Fitting a nanobody to a bacterial DUF2185 protein

A tryptophan sits on a strand of the target, a bacterial DUF2185 domain-containing protein, within a site that mixes greasy side chains with acidic ones. The binder is a nanobody, whose three variable loops, CDR1 to CDR3, extend from a framework. All structures and binding effects here are computed, not measured.

Target sequence: MKYPFSEQQNTACIVCRHFMEGKRPALFVSHDDDGWWQFLCGDDNFEEDARIISIFEAFTLDETIGKLADLPCGCCAERETKDSEWSAFRAEE

Starting binder: EVQLVESGGGLVQAGGSLRLSCAASGFTISSAFSYWYRQAPGKEREWVAAITPGGDTAYADSVKGRFTISRDNSKNTVYLQMNSLKPEDTAVYYCNVREHRLRRRGKSYWGQGTQVTVSS

The two are predicted to dock like this:
């Protein structure tokens, strides 16, 4: 899959250390109101686990996040496993 | 009421240094993502630097090695140390802080900006 995000490849995003280190897949994704992306394993994601990498680096770690390239700002998506379909929803207040 | 007040901008010669400050009130920055953005006349606002609650930092390629973001939680203040300044760094610099809330909307706050002008 070619890089599908509308942002430039070097655009910063937030990931958890577990995903960045390749230990867990991305299972929870947020496209925040301010345009920032978060790609998280969805488990044990405390403040100290946050890391910043490029969206291209995140996409290289797990190309299946590319299926969410059209997720609107203010929305999230989650799945149970790397092989499961994403379920999108609006972020709660 | 949340307020972010940037300071430390000004006129500086190329090759010089400036330190920007962003003092927060009504909001605790130690548990938030903090960012610096800049906007030159006629250009889109661009991201410059970020610091996570855990202290991890990242920089745009154009400033990497020259700029350093830091945070002093006791003063509730974020800093941008700008070294080896170039005329292309001329812009209004904005502080931005954002809550991290899984499954919930995190609120985002912006300062008014501080002008940095780098003369050749």
């Amino acid at each position: 899959m070619k890089y599908p995000f509308s942002e430039q490849q070097n655009t910063a995003c937030i990931v958890c250390r577990h995903f960045m280190e390749g230990k867990r897949p991305a299972l929870f994704v947020s496209h925040d109101d301010d345009g920032w992306w978060q790609f998280l394993c969805g488990d044990d994601n405390f403040e100290e686990d946050a890391r910043i990498i490029s969206i291209f680096e995140a996409f290289t770690l797990d190309e299946t996040i590319g299926k969410l390239a059209d997720l609107p700002c203010g929305c999230c998506a989650e799945r149970e496993t790397k092989d499961s379909e994403w379920s999108a929803f609006r972020a709660e207040e | 009421e949340v307020q972010l007040v940037e300071s430390g901008g000004g006129l500086v010669q190329a090759g010089g240094s400036l330190r920007l400050s962003c003092a927060a009130s009504g909001f605790t920055i130690s548990s938030a993502f903090s960012y610096w953005y800049r906007q030159a006349p006629g250009k889109e606002r661009e991201w410059v630097a970020a610091i996570t609650p855990g202290g991890d930092t990242a920089y745009a390629d154009s400033v990497k090695g020259r700029f350093t973001i830091s945070r002093d939680n006791s003063k509730n203040t974020v800093y941008l140390q700008m070294n080896s300044l170039k005329p292309e760094d001329t812009a209004v610099y904005y502080c931005n802080v954002r809550e991290h809330r899984l499954r919930r909307r995190g609120k985002s706050y912006w300062g008014q900006g501080t002008q940095v002008t780098v003369s050749s």

Numbering runs sequentially along each chain, without an antibody scheme. At the start, the binder's Tyr35, Trp47 and Ala50 gather around that target tryptophan, Trp36, while CDR3 arginines pair with acidic target residues. Each trial makes replacements in the best design so far and is compared with it.

Q: Does the binder hold the target more tightly with arginine in place of Gly54 in CDR2 and leucine in place of His100 in CDR3?

A: Seemingly not; its predicted grip loosens. Gly54 only grazes the target, whereas arginine brings its positive charge against the target's Arg51, probably causing repulsion. Leucine trades His100's hydrogen bond to the target's Gln38 for contact with Glu47. Neither replacement is kept.

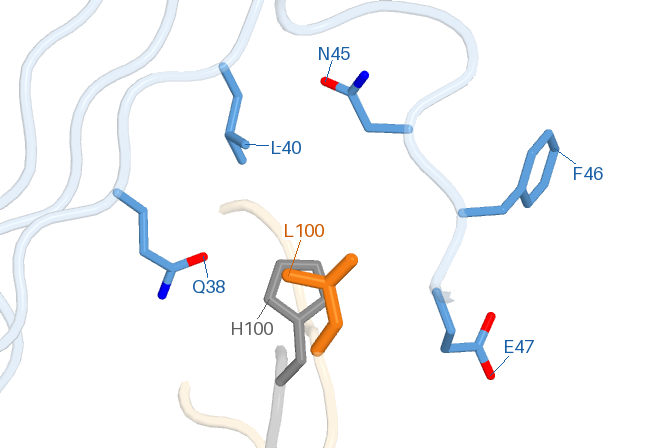
Leucine in place of His100 near Gln38 and Glu47, with the old side chain gray, the new one orange and target residues blue. Only one of the repeated predictions is pictured each time, with dashes for its possible hydrogen bonds; the text counts only contacts that most of the models share.

Q: Would arginine in place of Ser31 in CDR1 and tyrosine in place of Thr52 in CDR2 hurt the grip?

A: Yes, predicted binding weakens greatly. Ser31 hardly reaches the target's Glu47, while Thr52 rests against its Ala50 and Ile52, where a ring may not fit. The variant has no dependable modelled position on the target, so the cause is uncertain. Both are dropped.

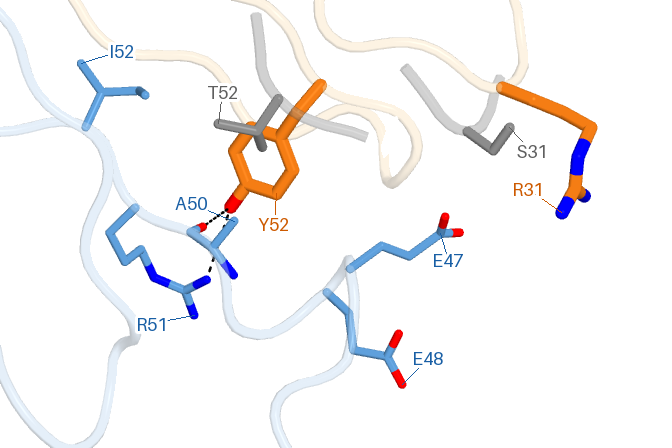
Tyrosine in place of Thr52 and arginine in place of Ser31, with the target's Glu47, Ala50 and Ile52.

Q: Will the target be bound less tightly with valine in place of Leu102 and asparagine in place of Arg103, both in CDR3?

A: Yes, far less tightly, by prediction. Both original residues lean on the target's Phe28, and Arg103 also forms a salt bridge with Glu78. Shorter side chains might not reach, but this variant's placement is too uncertain to tell. It is set aside.

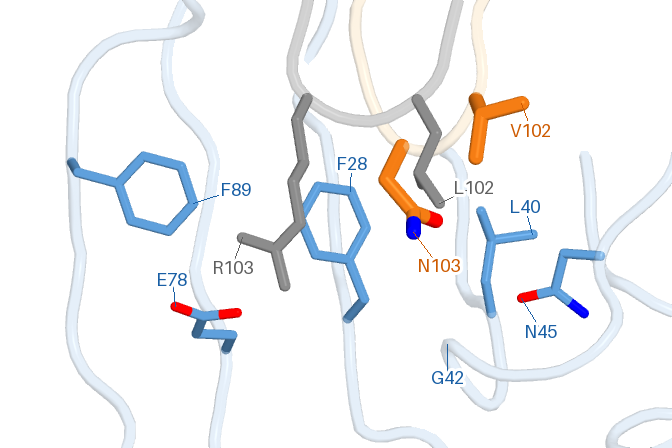
Asparagine in place of Arg103 and valine in place of Leu102, overlaid on the earlier pose near the target's Phe28 and Glu78.

Q: What verdict describes the binding change with asparagine in place of Gly54 and methionine in place of Arg98 in CDR3?

A: None, as modelled. Asparagine only brushes the target. Methionine gives up Arg98's salt bridges to the target's Asp32 and Asp34, but the binder's Arg101 now pairs with Asp32, perhaps compensating. The starting design stays.

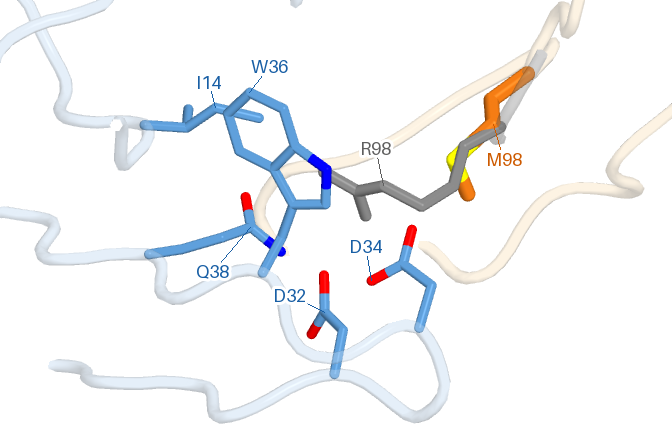
Methionine in place of Arg98, near the target's Asp32, Asp34 and Trp36.

Q: Does the binder hold on more tightly with phenylalanine in place of Gly54 and alanine in place of Arg98?

A: Seemingly yes, and the predicted gain is large. Phenylalanine lies against the target's Glu47 and Glu48, whose side-chain carbons can support a ring. Alanine makes no lasting contact. The binder shifts position, losing the hydrogen bond from its Tyr37 to the target's Trp36, while framework Glu44 and Arg45 gain hydrogen bonds to the target's Gln8. The ring, the removal of a long arginine, or both may favor this arrangement. Both replacements carry forward.

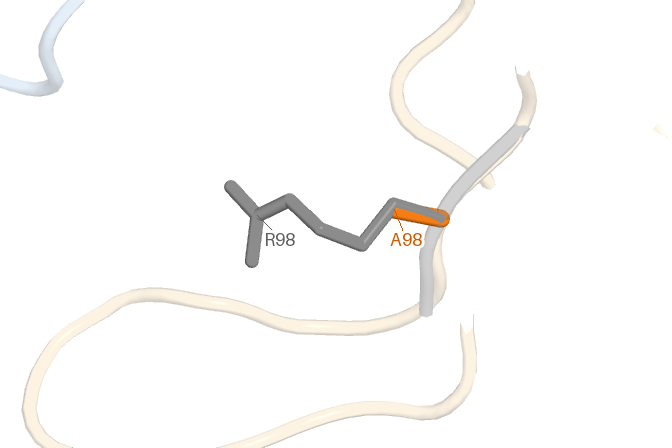
Alanine in place of Arg98, with the old binder overlaid on the new pose and no target residue near enough to draw.

Q: Would glycine in place of Ala58 in CDR2 and isoleucine in place of Leu102 hurt the grip?

A: No, they are predicted to improve it. Since the shift, Leu102 has rested among the target's Leu40, Asn45, Glu47 and Ala50. Isoleucine keeps most of that packing and makes a backbone hydrogen bond to Glu47. Glycine largely gives up contact with the target's Ile52, yet framework Trp47 now reaches the target's Ile53, so removing a methyl group may let the surfaces settle together. Both are kept.

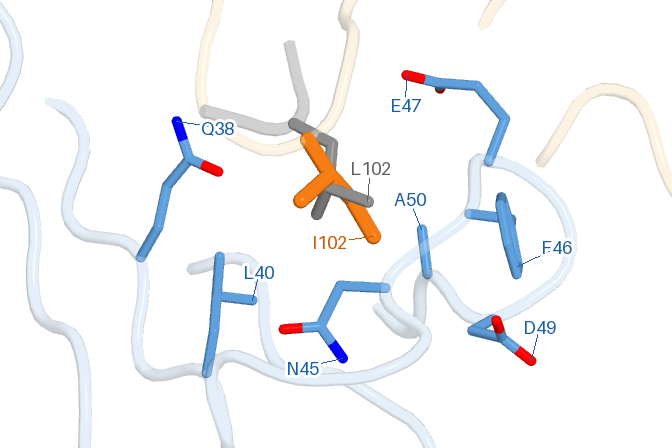
Isoleucine in place of Leu102, among the target's Leu40, Asn45, Glu47 and Ala50.

Q: Will the target be bound less tightly with valine in place of Tyr35 in CDR1 and leucine in place of Arg103?

A: Yes, much less tightly in the prediction. Tyr35 spans the target's Trp36 and Ile52, whereas valine scarcely reaches Trp36. Leucine keeps Arg103's contacts with the target's Phe28 and Gln38 and adds Leu40, but loses a hydrogen bond to the Gly42 backbone. The binder also shifts. The missing ring is a plausible cause, though not an isolated one. Both are dropped.

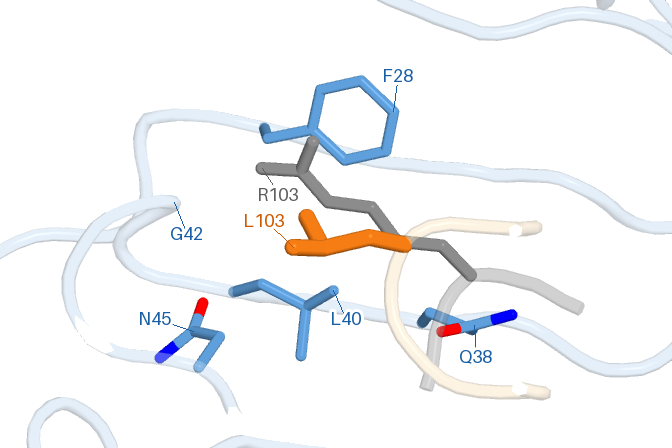
Leucine in place of Arg103, near the target's Phe28, Gln38, Leu40 and Gly42.

Q: What happens to binding with aspartate in place of Arg103 and histidine in place of Arg105 in CDR3?

A: Nothing, going by the prediction. Neither new residue stays in touch with the target, so Arg103's contacts and Arg105's salt bridge to the target's Asp34 disappear. The contacts do not explain why this costs so little. The best design so far stands.

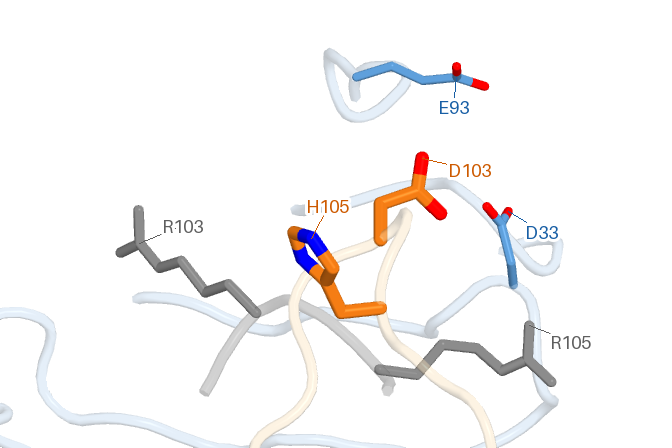
Aspartate in place of Arg103 and histidine in place of Arg105, with the old binder overlaid on the new pose near the target's Asp33 and Glu93.

Q: Does the binder grip more tightly with serine in place of Arg101 in CDR3 and lysine in place of Arg103?

A: Seemingly yes; predicted binding improves. Serine keeps Arg101's contact with the target's Glu47 and adds a backbone hydrogen bond to Gln38. Lysine retains the target's Phe28 and Gln38, exchanging the bond to Gly42 for packing against Leu40. Between them, the binder's Ile102 now reaches the target's Cys16 and Asp49, suggesting that slimmer neighbors let it sit deeper. Both carry forward.

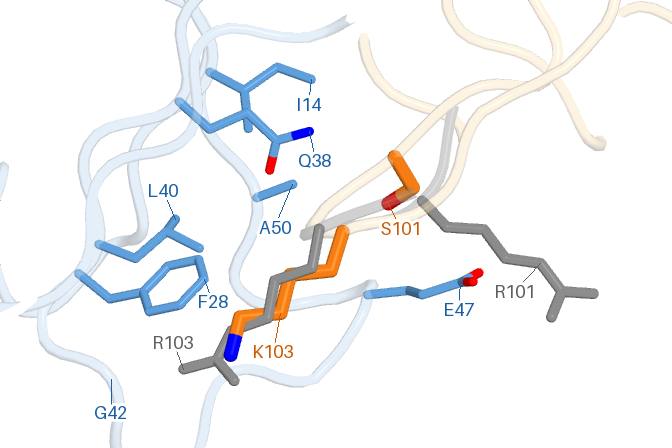
Lysine in place of Arg103 and serine in place of Arg101, near the target's Phe28, Gln38, Leu40 and Glu47.

Q: Would alanine in place of Gly58 and phenylalanine in place of His100 hurt the grip?

A: Yes, predicted binding falls sharply. Alanine regains contact with the target's Ile52, but the binder's Trp47 loses the target's Ile53. His100 lies against the target's Ile14 and Trp36; phenylalanine keeps Ile14 but leaves Trp36 for Gln38, Glu47 and Ala50. The added bulk may disturb the fit around it. Neither is kept.

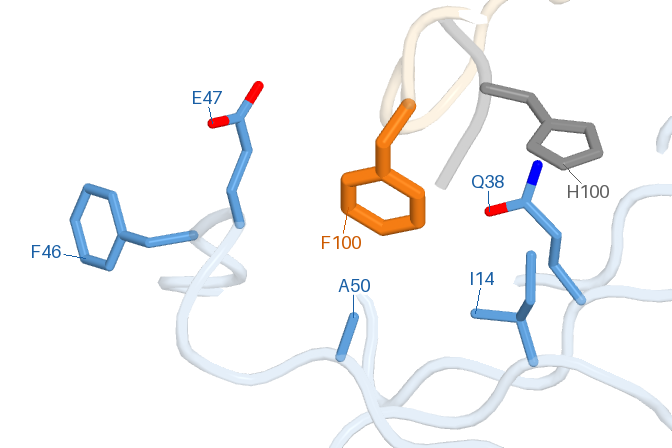
Phenylalanine in place of His100, with the old binder overlaid on the new pose near the target's Ile14, Gln38, Glu47 and Ala50.

Q: Will the target be bound less tightly with threonine in place of Asp56 in CDR2 and valine in place of Ile102?

A: Yes, the computed loss is large. Threonine still touches the target's Arg51 but cannot form aspartate's salt bridge with it. Valine, a carbon smaller than isoleucine, loses the target's Cys16 and Asp49, though it gains Glu47. The binder's Arg104 also loses its salt bridge to that glutamate. Both are discarded.

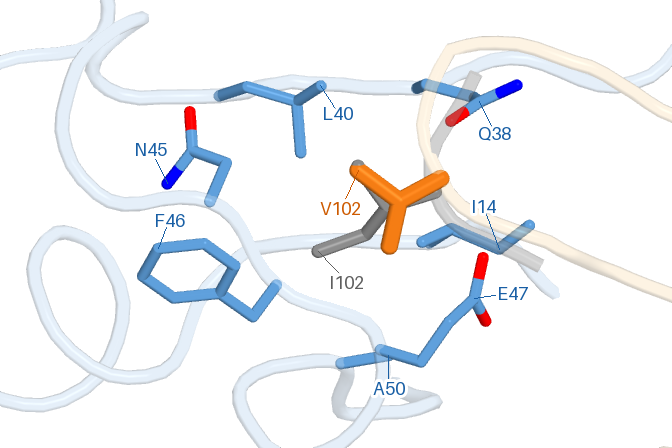
Valine in place of Ile102, among the target's Leu40, Asn45, Glu47 and Ala50.

Q: Which word sums up the effect on binding of aspartate in place of Thr52 and serine in place of Gly58?

A: Decline, and a steep one as modelled. Thr52 by now only skims the target's Ala50 and Ile52, and aspartate puts a charge beside this nonpolar patch with no partner. Serine gains a hydrogen bond to the backbone of the target's Ile52. Stranded charge or crowding at binder position 58 could outweigh that bond. Both are dropped.

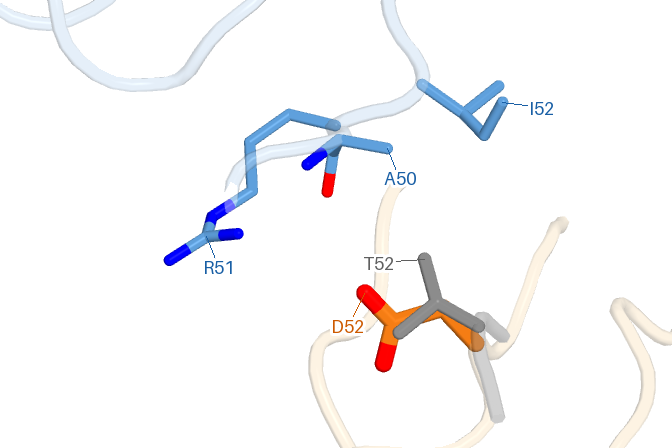
Aspartate in place of Thr52, beside the target's Ala50, Arg51 and Ile52.

Q: Does the binder hold on more tightly with tyrosine in place of Phe54 and valine in place of Ile102?

A: Seemingly not; the modelled grip loosens. Tyrosine meets the target's Glu47 and Glu48 as phenylalanine does, with no new bond from its hydroxyl. Valine again falls short of the target's Cys16 and Asp49, making lost packing the likelier explanation. Neither stays.

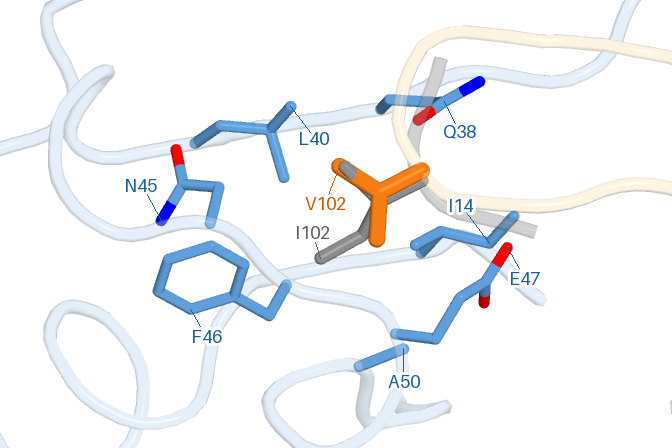
Valine in place of Ile102, near the target's Leu40, Asn45 and Ala50.

Q: Would valine in place of Phe33 in CDR1 and lysine in place of Arg105 hurt the grip?

A: Yes, binding is expected to weaken. Phe33 covers the target's Ala50 and Ile52, while valine only grazes Ile52. Lysine still touches the target's Asp34 but loses the salt bridge and contact with Asp33. That bridge was lost earlier without a net cost, so suspicion falls on removing the ring. Both are set aside.

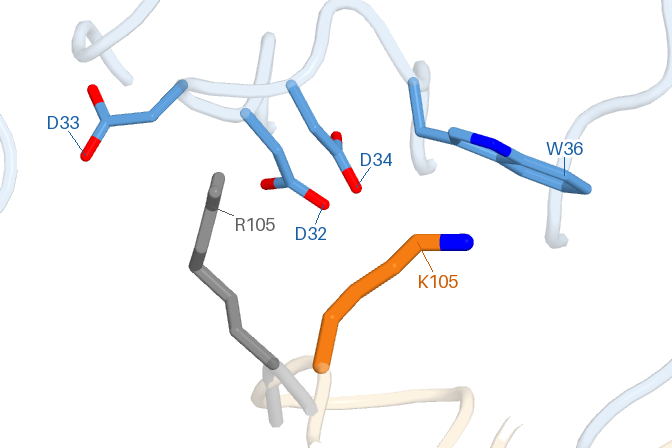
Lysine in place of Arg105, near the target's Asp32, Asp33 and Asp34.

Q: Will the target be bound less tightly with leucine in place of Phe33 and histidine in place of Ser101?

A: Yes, far less tightly, as computed. Leucine makes only glancing contact with the target's Ile14 and Ile52, and histidine loses serine's backbone hydrogen bond to Gln38. As with valine at binder position 33, Tyr35 and His100 lose the target's Ile52 and Trp36 respectively, hinting that the phenylalanine supports them. Neither is kept.

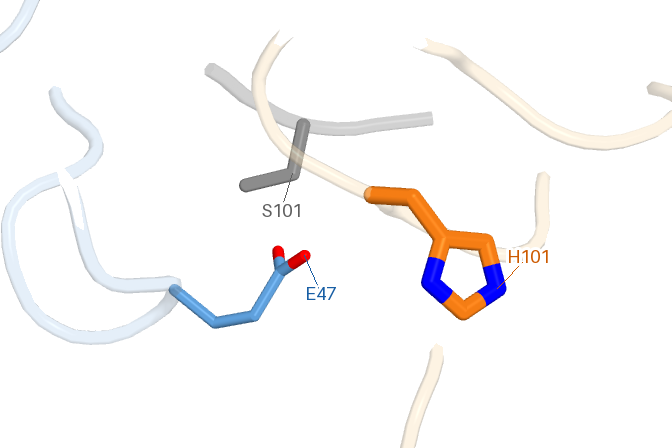
Histidine in place of Ser101, with the old binder overlaid on the new pose near the target's Glu47.

Q: What verdict captures the binding effect of phenylalanine in place of Tyr59 in CDR2 and alanine in place of Ile102?

A: Decline, by prediction. Either ring at position 59 just brushes the target's Glu57. Alanine loses isoleucine's whole set of contacts, including the target's Cys16, Leu40 and Ala50, and that vacated space probably explains the result. Both are dropped.

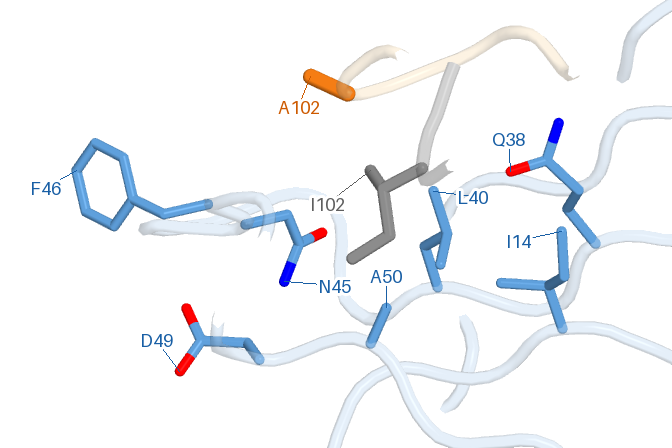
Alanine in place of Ile102, near the target's Leu40, Asn45, Asp49 and Ala50.

Q: Does the binder grip more tightly with tryptophan in place of Tyr35 and glutamine in place of Arg104 in CDR3?

A: Seemingly not; the predicted grip loosens greatly. Tryptophan keeps the target's Trp36 and Ile52 and adds Ala12, but the binder's His100 and Ile102 lose the target's Ile14 and Cys16, perhaps through crowding. Uncharged glutamine gives up Arg104's salt bridge to the target's Glu47. Either replacement could be responsible, and neither is kept.

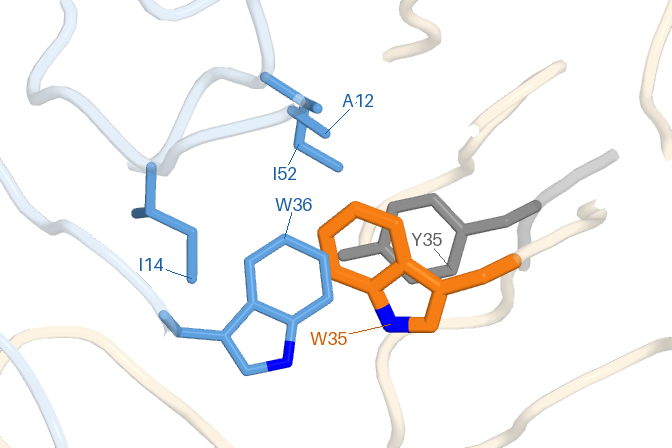
Tryptophan in place of Tyr35, among the target's Ala12, Ile14, Trp36 and Ile52.

The best design overall comes from the ninth trial and carries Phe54, Gly58, Ala98, Ser101, Ile102 and Lys103. It has a confidently modelled interface and is predicted to bind far better than the start.

Final binder: EVQLVESGGGLVQAGGSLRLSCAASGFTISSAFSYWYRQAPGKEREWVAAITPFGDTGYADSVKGRFTISRDNSKNTVYLQMNSLKPEDTAVYYCNVAEHSIKRRGKSYWGQGTQVTVSS

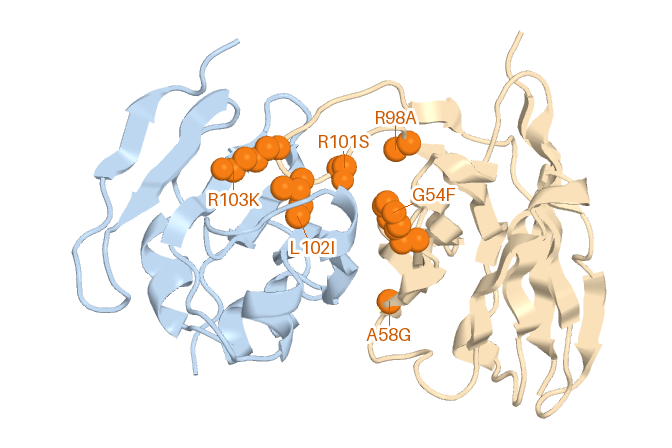
The final complex, with the target pale blue, the binder pale orange and side chains that differ from the start as orange spheres.

What the predictions favor is close packing by side chains of well-matched size, though paired replacements leave each position's share uncertain. The target's Trp36 and Ile52, with nearby Ala12, Ile14 and Ala50, suit the binder's rings at Phe33, Tyr35, Trp47 and His100. Binder Phe54 covers the target's Glu47 and Glu48, and Ile102 fills the space by its Cys16, Leu40 and Ala50. Small residues are favored at binder positions 58, 98 and 101, with Ser101 and Lys103 bonding through their backbones to the target's Gln38.

The favored charge pairs are binder Asp56 with target Arg51 and binder Arg104 with target Glu47, while bridges to the target's Asp32 and Asp34 appear less important. The predictions argue against positive charge beside the target's Arg51, bulk or negative charge at binder position 52, losing the rings at 33 and 35, and shrinking Ile102.